# Designing a minibinder against an SGNH hydrolase-type esterase

The target is an SGNH hydrolase-type esterase domain-containing protein from a Bacteroidota bacterium.

Target sequence: MDRKKKVLFIGDSLTEWFQLEKYFPDVGIINEGIAGDTTYGVLERLDGIIENQVDMIFLMIGINDVFNSFQKDDIIENQELIIEQVLTHVNGTKVIVQSLLPVNETMLGSPGYLNKLIRYINQELKSHCDARKLTYLNLFPDFLEGKEMKKEYTTDGGHLSPAGYDLWAEKIRAFIG

Starting binder: MSEEDRELYARLIRLAEKTLARHPNDKPRLRRLLDIMEALFAGVDDPELRRRFDAVAGAIRAAIAQ

This is the structural model for those sequences.
Amino acid sequence: MDRKKKVLFIGDSLTEWFQLEKYFPDVGIINEGIAGDTTYGVLERLDGIIENQVDMIFLMIGINDVFNSFQKDDIIENQELIIEQVLTHVNGTKVIVQSLLPVNETMLGSPGYLNKLIRYINQELKSHCDARKLTYLNLFPDFLEGKEMKKEYTTDGGHLSPAGYDLWAEKIRAFIG
Amino acid sequence: MSEEDRELYARLIRLAEKTLARHPNDKPRLRRLLDIMEALFAGVDDPELRRRFDAVAGAIRAAIAQ
């Protein structure tokens, strides 16, 4: 009789508010999302959250760094350090690095360049994953209508609607099993 | 060691060098960087990579000690 698969999610409010047990009731979900968290916050707590062995890790972090106007090179560097620290602690764990999602800047009232910055950060994140031969799940285009996150997927331009979470769950289902 | 592995470790050394250059006074960050790099390089015996790693690790330790 096979044991229940254990899957760790690391991130911010998007991850924290993801009702993963609803979508994956037969999976041992460990949700380590913290609302408002940044790449700096994840780095600080990472040892504590990766000390238990799991079968799979999903990582998505950096949008709050963007909203806080942190330097792009620091965001990228921190994402790479998070990945490398995870890799020093896991044995036999499949690590899925997820792109950041787009935002809807019209709804946010922001200056209109955040999605271009997010694309740049995602390109560098993919490059690191490719060098490490890690799975990179490019979610960014799946949430777009035109140049912005589709209105139906977001409540305020930055947080996901129920339809947005349905889409995210659909995209990760193939990995979870 | 394969050429792909050698290039990966060189990339990690460059990550450490860039972090030190950009944040020479951020001791908590540099301590974290050093811990990660020491764990990743623990089994790396390639003489050139070892020498380059030892150099960047030494520079990080010196920056922490300032």

However plausible, all structures and binding effects here are computed, not measured.

## The faces of binder helices 1 and 2

Step 1. What happens when the starting binder takes Arg11 to Leu, Arg32 to Lys and Ile36 to Glu?

Result: A large predicted loss. Originally, Arg11 hydrogen-bonds to target His128, Arg32 to the backbone of target Leu43, and Ile36 rests against target Leu81, Glu84 and Gln85. A glutamate beside Glu84 could be repelled, but the variant cannot be placed reliably, and no replacement is tested alone.

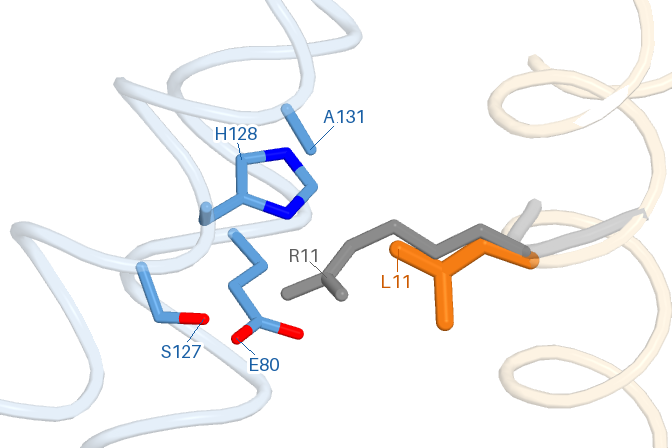
Arg11 to Leu, overlaid on the earlier pose near target Glu80, Ser127, His128 and Ala131, with the old side chain gray, the new one orange and target residues blue. Only one of the repeated predictions is pictured each time, with dashes for its possible hydrogen bonds; a bond that most other predictions lack is treated as absent in the text.

Step 2. How does the starting binder respond to Leu15 to Tyr?

Result: It is predicted to bind far worse. Leu15, on helix 1, makes a hydrophobic contact with target Leu81. With tyrosine no dependable binding arrangement emerges, suggesting that its ring is too bulky here.

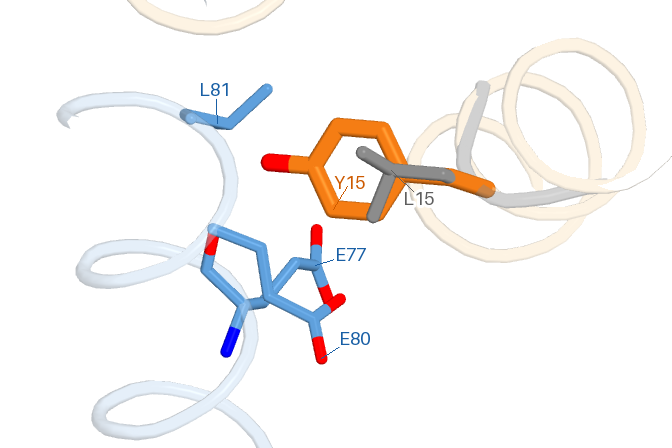
Leu15 to Tyr, overlaid on the earlier pose near target Glu77, Glu80 and Leu81.

Step 3. What about Arg11 to Asn with Ile36 to Leu in the binder?

Result: The pair comes out far behind in the prediction, with an uncertain position on the target. Asparagine may be too short to lie along target His128, while leucine branches differently from isoleucine and may fit less well against target Leu81, Glu84 and Gln85.

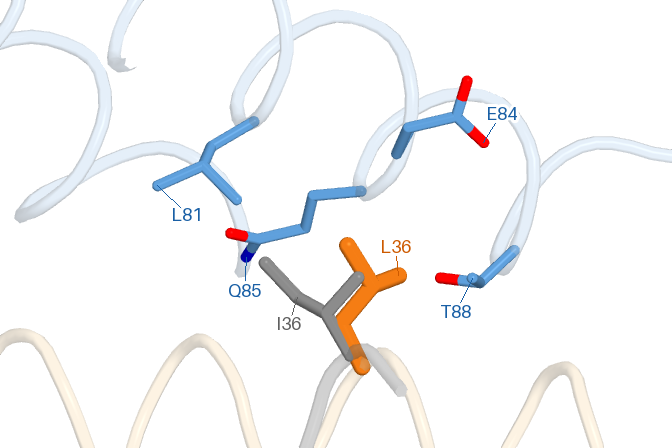
Ile36 to Leu, overlaid on the earlier pose near target Leu81, Glu84, Gln85 and Thr88.

Step 4. What follows from Arg32 to Met and Asp35 to Glu on binder helix 2, plus Gln66 to Ala at the chain's end?

Result: A predicted gain, making this the best design so far. Met32 gives up the backbone hydrogen bond but stays against target Leu43, a plausible partner for a nonpolar side chain. Binder positions 35 and 66 have no lasting target contact before or after. Elsewhere, binder Leu15 gains contact with target Glu80, Ile36 leaves target Leu81, and Arg22 trades its salt bridge with target Asp73 for packing. The credit cannot be divided, and all three replacements carry forward.

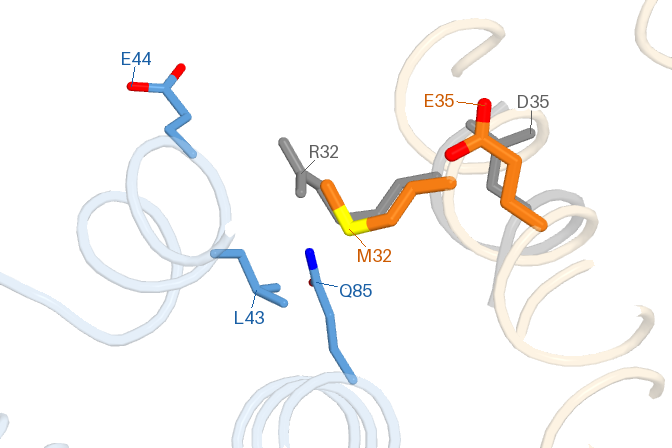
Arg32 to Met and Asp35 to Glu, with target Leu43, Glu44 and Gln85.

## Along binder helix 1

Step 5. How do the binder replacements Leu8 to Ile and Arg11 to Lys fare?

Result: They are expected to reduce affinity sharply. In the best design so far, Leu8 lies against target Arg132, while Arg11 forms a salt bridge with target Glu80, hydrogen-bonds to His128 and touches Ala131. The variant's contacts cannot be trusted. Lysine keeps the charge but lacks arginine's flat, hydrogen-bonding tip, which may matter, as may isoleucine's shape.

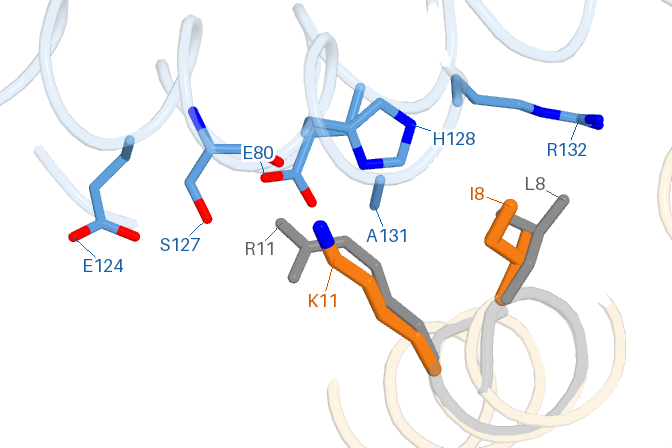
Arg11 to Lys and Leu8 to Ile, overlaid on the earlier pose near target Glu80, His128, Ala131 and Arg132.

Step 6. What do Ala10 to Arg and Lys18 to Arg do for the binder?

Result: The pair comes out ahead in the prediction, and both are kept. Lys18 only grazes target Glu77, whereas Arg18 forms a salt bridge with target Glu80. Binder Arg22 also gains packing against target Asp74, while position 10 remains without a steady partner. Arginine's reach and the added positive charge may both suit this acidic surface.

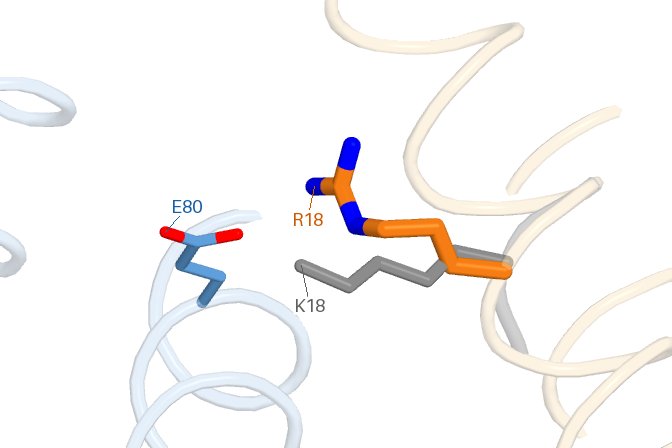
Lys18 to Arg, with target Glu80.

## Binder helix 2 and its neighbors

Step 7. What is the effect of Leu33 to Glu on binder helix 2?

Result: The variant is a much poorer predicted binder, with no reliable placement. Leu33 only brushes target Leu81, so that contact hardly explains the loss. Glutamate may disturb the binder's own hydrophobic packing or bring negative charge too near the acidic target.

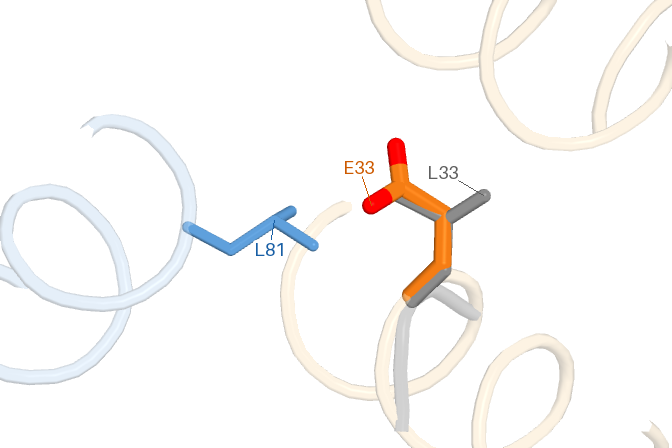
Leu33 to Glu, overlaid on the earlier pose near target Leu81.

Step 8. How does the binder do with Leu12 to Gly, Thr19 to Val and Ile36 to Val?

Result: It is predicted to bind far worse, and its new contacts are uncertain. Glycine removes the side chain lying against target Glu84 and tends to weaken helices. Val19 lacks the hydroxyl for a hydrogen bond to target Glu77, and Val36 offers less surface to target Glu84 and Gln85. Any of these could contribute.

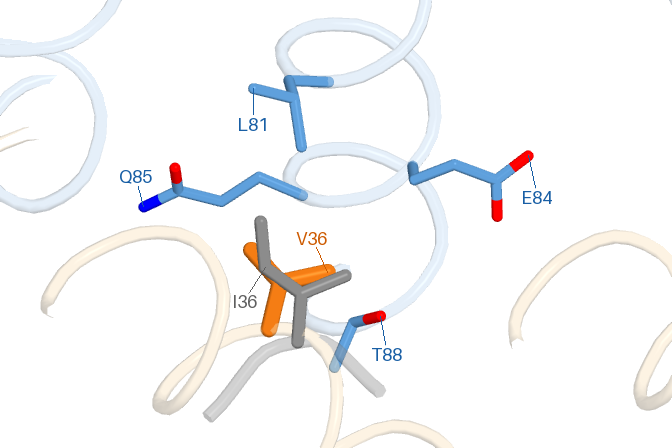
Ile36 to Val, with target Leu81, Glu84, Gln85 and Thr88.

Step 9. What if binder helix 2 takes Arg29 to Ser and Met32 to Tyr?

Result: The predicted loss is large, and no convincing complex forms. Arg29 makes a salt bridge with target Glu77 and a hydrogen bond to Asn78, which short, neutral serine is unlikely to replace. Tyrosine may also crowd target Leu43.

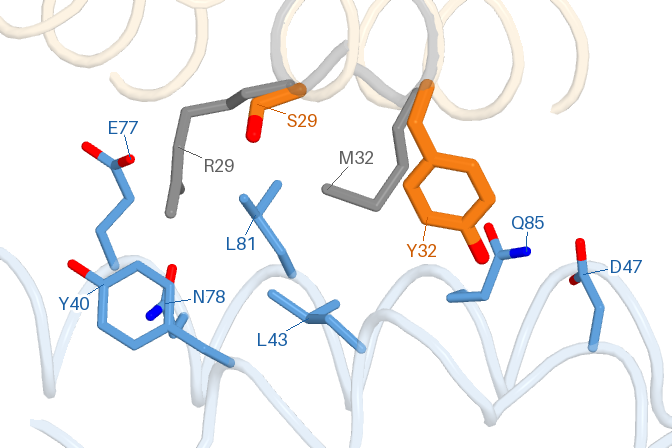
Met32 to Tyr and Arg29 to Ser, overlaid on the earlier pose near target Leu43, Glu77, Asn78 and Gln85.

Step 10. What comes of Leu40 to Asn on binder helix 2?

Result: This replacement is expected to enhance affinity and joins the best design so far. Leu40 rests against target Glu84 and Thr88, whereas Asn40 hydrogen-bonds to target Arg132, so a small amide seems to suit these polar surroundings. Other shifts may contribute: binder Glu35 gains a hydrogen bond to target His89, and Arg11 moves its hydrogen bond from target His128 to Ser127. Binder Arg22 and Ala39 lose packing against target Asp74 and Thr88, respectively.

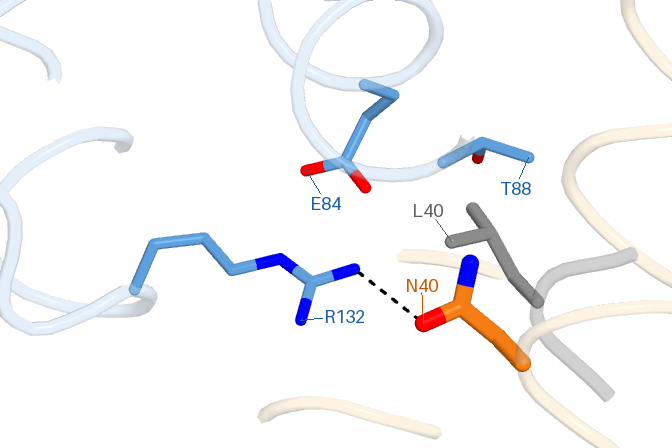
Leu40 to Asn, with target Glu84, Thr88 and Arg132.

## Binder helix 1 and the following loop

Step 11. With these replacements in place, how does the binder take Leu15 to Tyr?

Result: It again falls far behind in the prediction, with no trustworthy pose. Leu15 now sits against target Glu80 and Leu81. The same outcome in two backgrounds supports the inference that tyrosine does not fit.

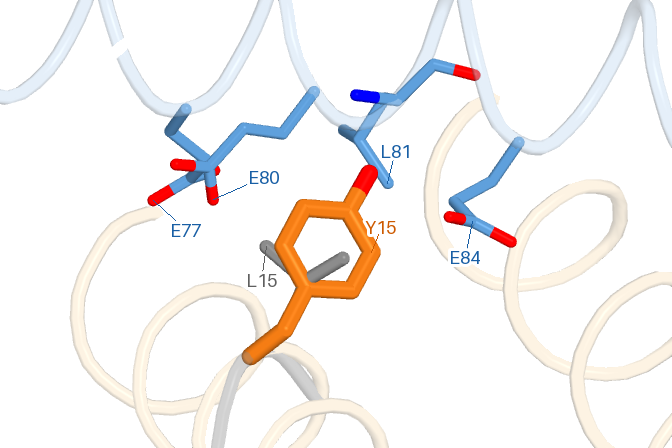
Leu15 to Tyr, overlaid on the earlier pose near target Glu77, Glu80, Leu81 and Glu84.

Step 12. What does His23 to Phe do in the binder's loop?

Result: It brings a large predicted loss. His23 hydrogen-bonds to target Asp74, which phenylalanine's ring cannot do. Phe23 lies against target Tyr40 instead, and binder Leu15 loses contact with target Leu81. The aromatic contact apparently fails to compensate.

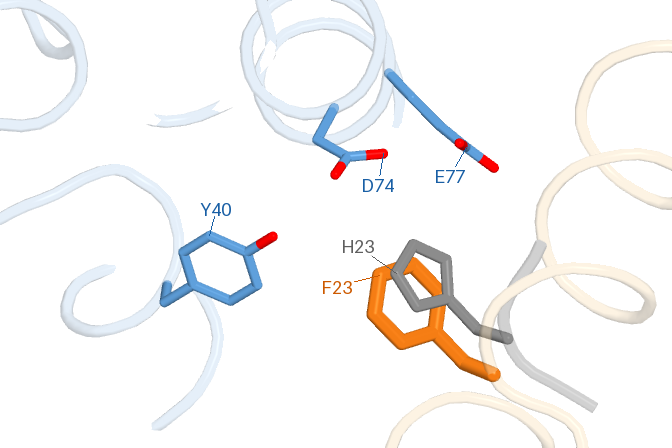
His23 to Phe, with target Tyr40, Asp74 and Glu77.

Step 13. How does a binder with Leu8 to Ile, Pro28 to Lys and Arg50 to Gln compare?

Result: It is a poorer predicted binder. Ile8 keeps contact with target Arg132 but loses Ala131. On helix 2, Lys28 gains a salt bridge and a backbone hydrogen bond with target Glu44, where proline has no steady partner. Position 50, on helix 3, has none either way. The lost packing may outweigh the new bonds, or removing proline may alter the helix.

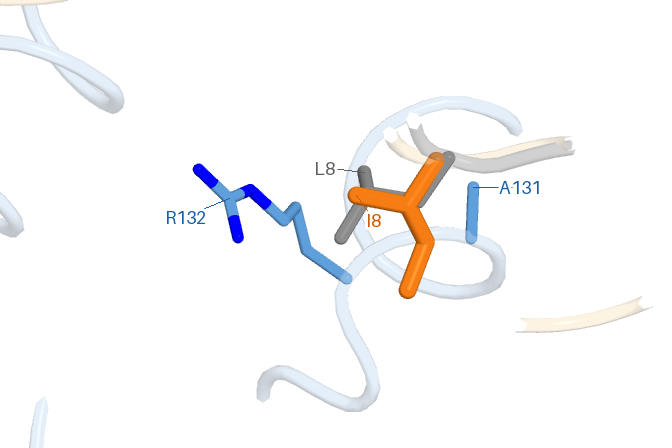
Leu8 to Ile, with target Ala131 and Arg132.

Step 14. What happens with the binder replacements Leu15 to Asn, Arg18 to Ala and His23 to Arg?

Result: They are expected to reduce affinity greatly, and the binding geometry is unresolved. Leu15's packing against target Glu80 and Leu81 and His23's bond to target Asp74 are both at risk. Arg18 by now only skims target Glu77 and Glu80, so its removal may matter less.

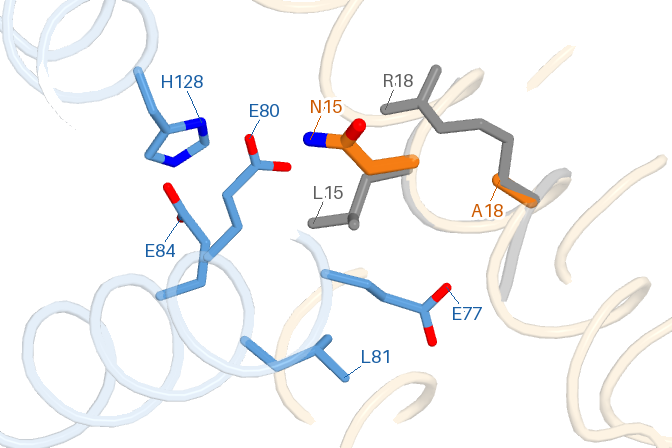
Leu15 to Asn and Arg18 to Ala, overlaid on the earlier pose near target Glu77, Glu80 and Leu81.

Step 15. Where do Glu4 to Asn, Arg11 to His and Ala39 to Asp leave the binder?

Result: Far behind in the prediction. Glu4's salt bridge with target Lys133 fades to a faint touch from Asn4. His11 hydrogen-bonds to target His128 but lacks arginine's bond to Ser127 and its packing against His128 and Ala131. Asp39, on helix 2, meets target Thr88 more fully than alanine does, yet adds negative charge near an acidic surface. Each could play a part.

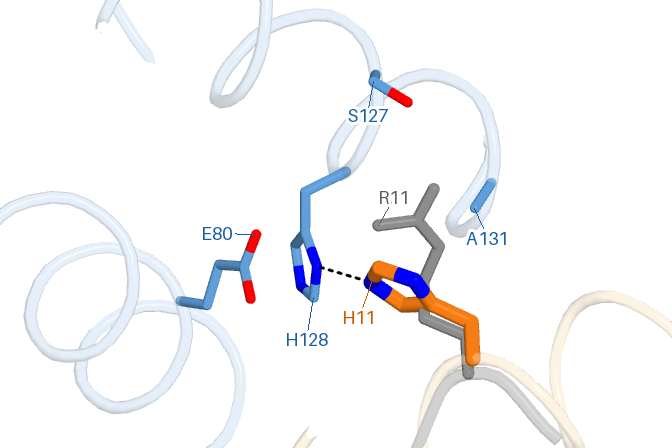
Arg11 to His, with target Glu80, Ser127, His128 and Ala131.

Step 16. What about Arg11 to Gln, Arg22 to Met and Glu35 to His in the binder?

Result: This variant is predicted to bind much worse and cannot be positioned with confidence. Methionine cannot reproduce Arg22's salt bridges with target Asp74 and Glu77, a plausible cost. Arg11's contacts around target His128 and Glu35's bond to target His89 may also suffer.

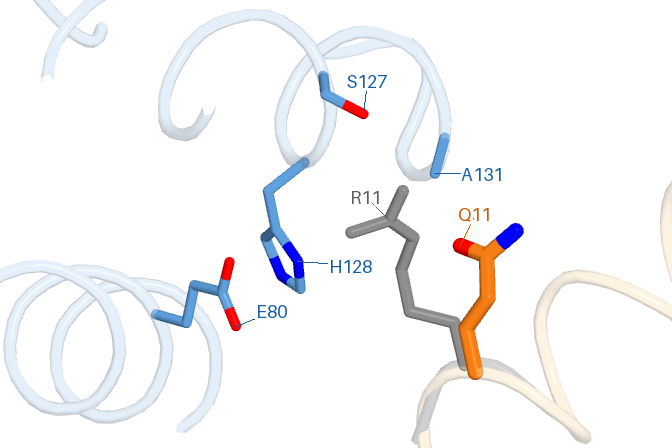
Arg11 to Gln, overlaid on the earlier pose near target Glu80, Ser127, His128 and Ala131.

Step 17. How does His23 to Phe fare alongside Ile60 to Leu on binder helix 3?

Result: The predicted loss is large. Phe23 again exchanges the bond to target Asp74 for contact with Tyr40, while neither residue at binder position 60 steadily engages the target. Binder Met32 gains contact with target Leu81, but Leu15 loses it, and Arg11 stops packing against target His128.

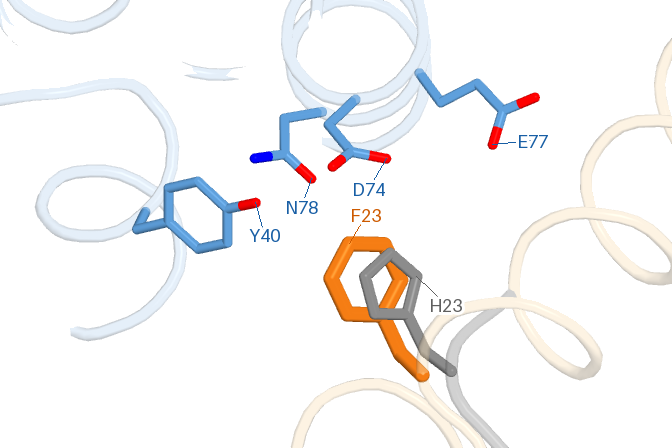
His23 to Phe, with target Tyr40, Asp74, Glu77 and Asn78.

Step 18. And His23 to Phe with Met37 to Ile on binder helix 2?

Result: This is a far poorer predicted binder. Phe23 only grazes target Tyr40 and Glu77, and binder position 37 has no lasting target contact either way. All three Phe23 variants lack the hydrogen bond to target Asp74, a likely shared cause.

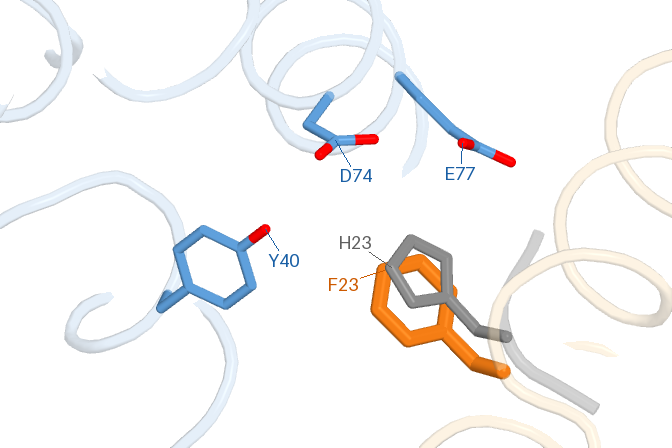
His23 to Phe, with target Tyr40, Asp74 and Glu77.

## The whole interface

The best design overall comes from step 10 and is predicted to bind far better than the start, with a confidently modelled interface. It carries Ala10 to Arg, Lys18 to Arg, Arg32 to Met, Asp35 to Glu, Leu40 to Asn and Gln66 to Ala.

Final binder: MSEEDRELYRRLIRLAERTLARHPNDKPRLRMLLEIMEANFAGVDDPELRRRFDAVAGAIRAAIAA

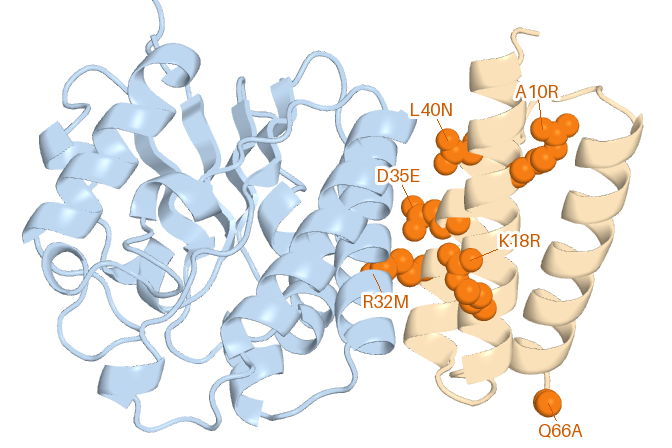
The final complex, with the target pale blue, the binder pale orange and side chains that differ from the start as orange spheres.

The predictions favor a nonpolar center on the binder: Leu12, Leu15, Met32 and Ile36 against the target surface formed by Leu43, Glu80, Leu81, Glu84 and Gln85. Facing target Asp74, Glu77 and Asn78, they favor positive charges and hydrogen-bond donors, supplied by binder Thr19, Arg22, His23 and Arg29. Along the target stretch from Ser127 to Lys133, binder Glu4 provides a salt bridge, Leu8 packing, and Arg11 both packing and a hydrogen bond. Polar Glu35 and Asn40 on the binder reach target His89 and Arg132, and Asn40 is the only replacement with a predicted gain of its own.

The predictions most clearly disfavor tyrosine at binder position 15, phenylalanine at 23 and glutamate at 33, each tested alone. They also favor keeping Arg11 and Ile36, though less conclusively, since those are only ever replaced alongside other residues.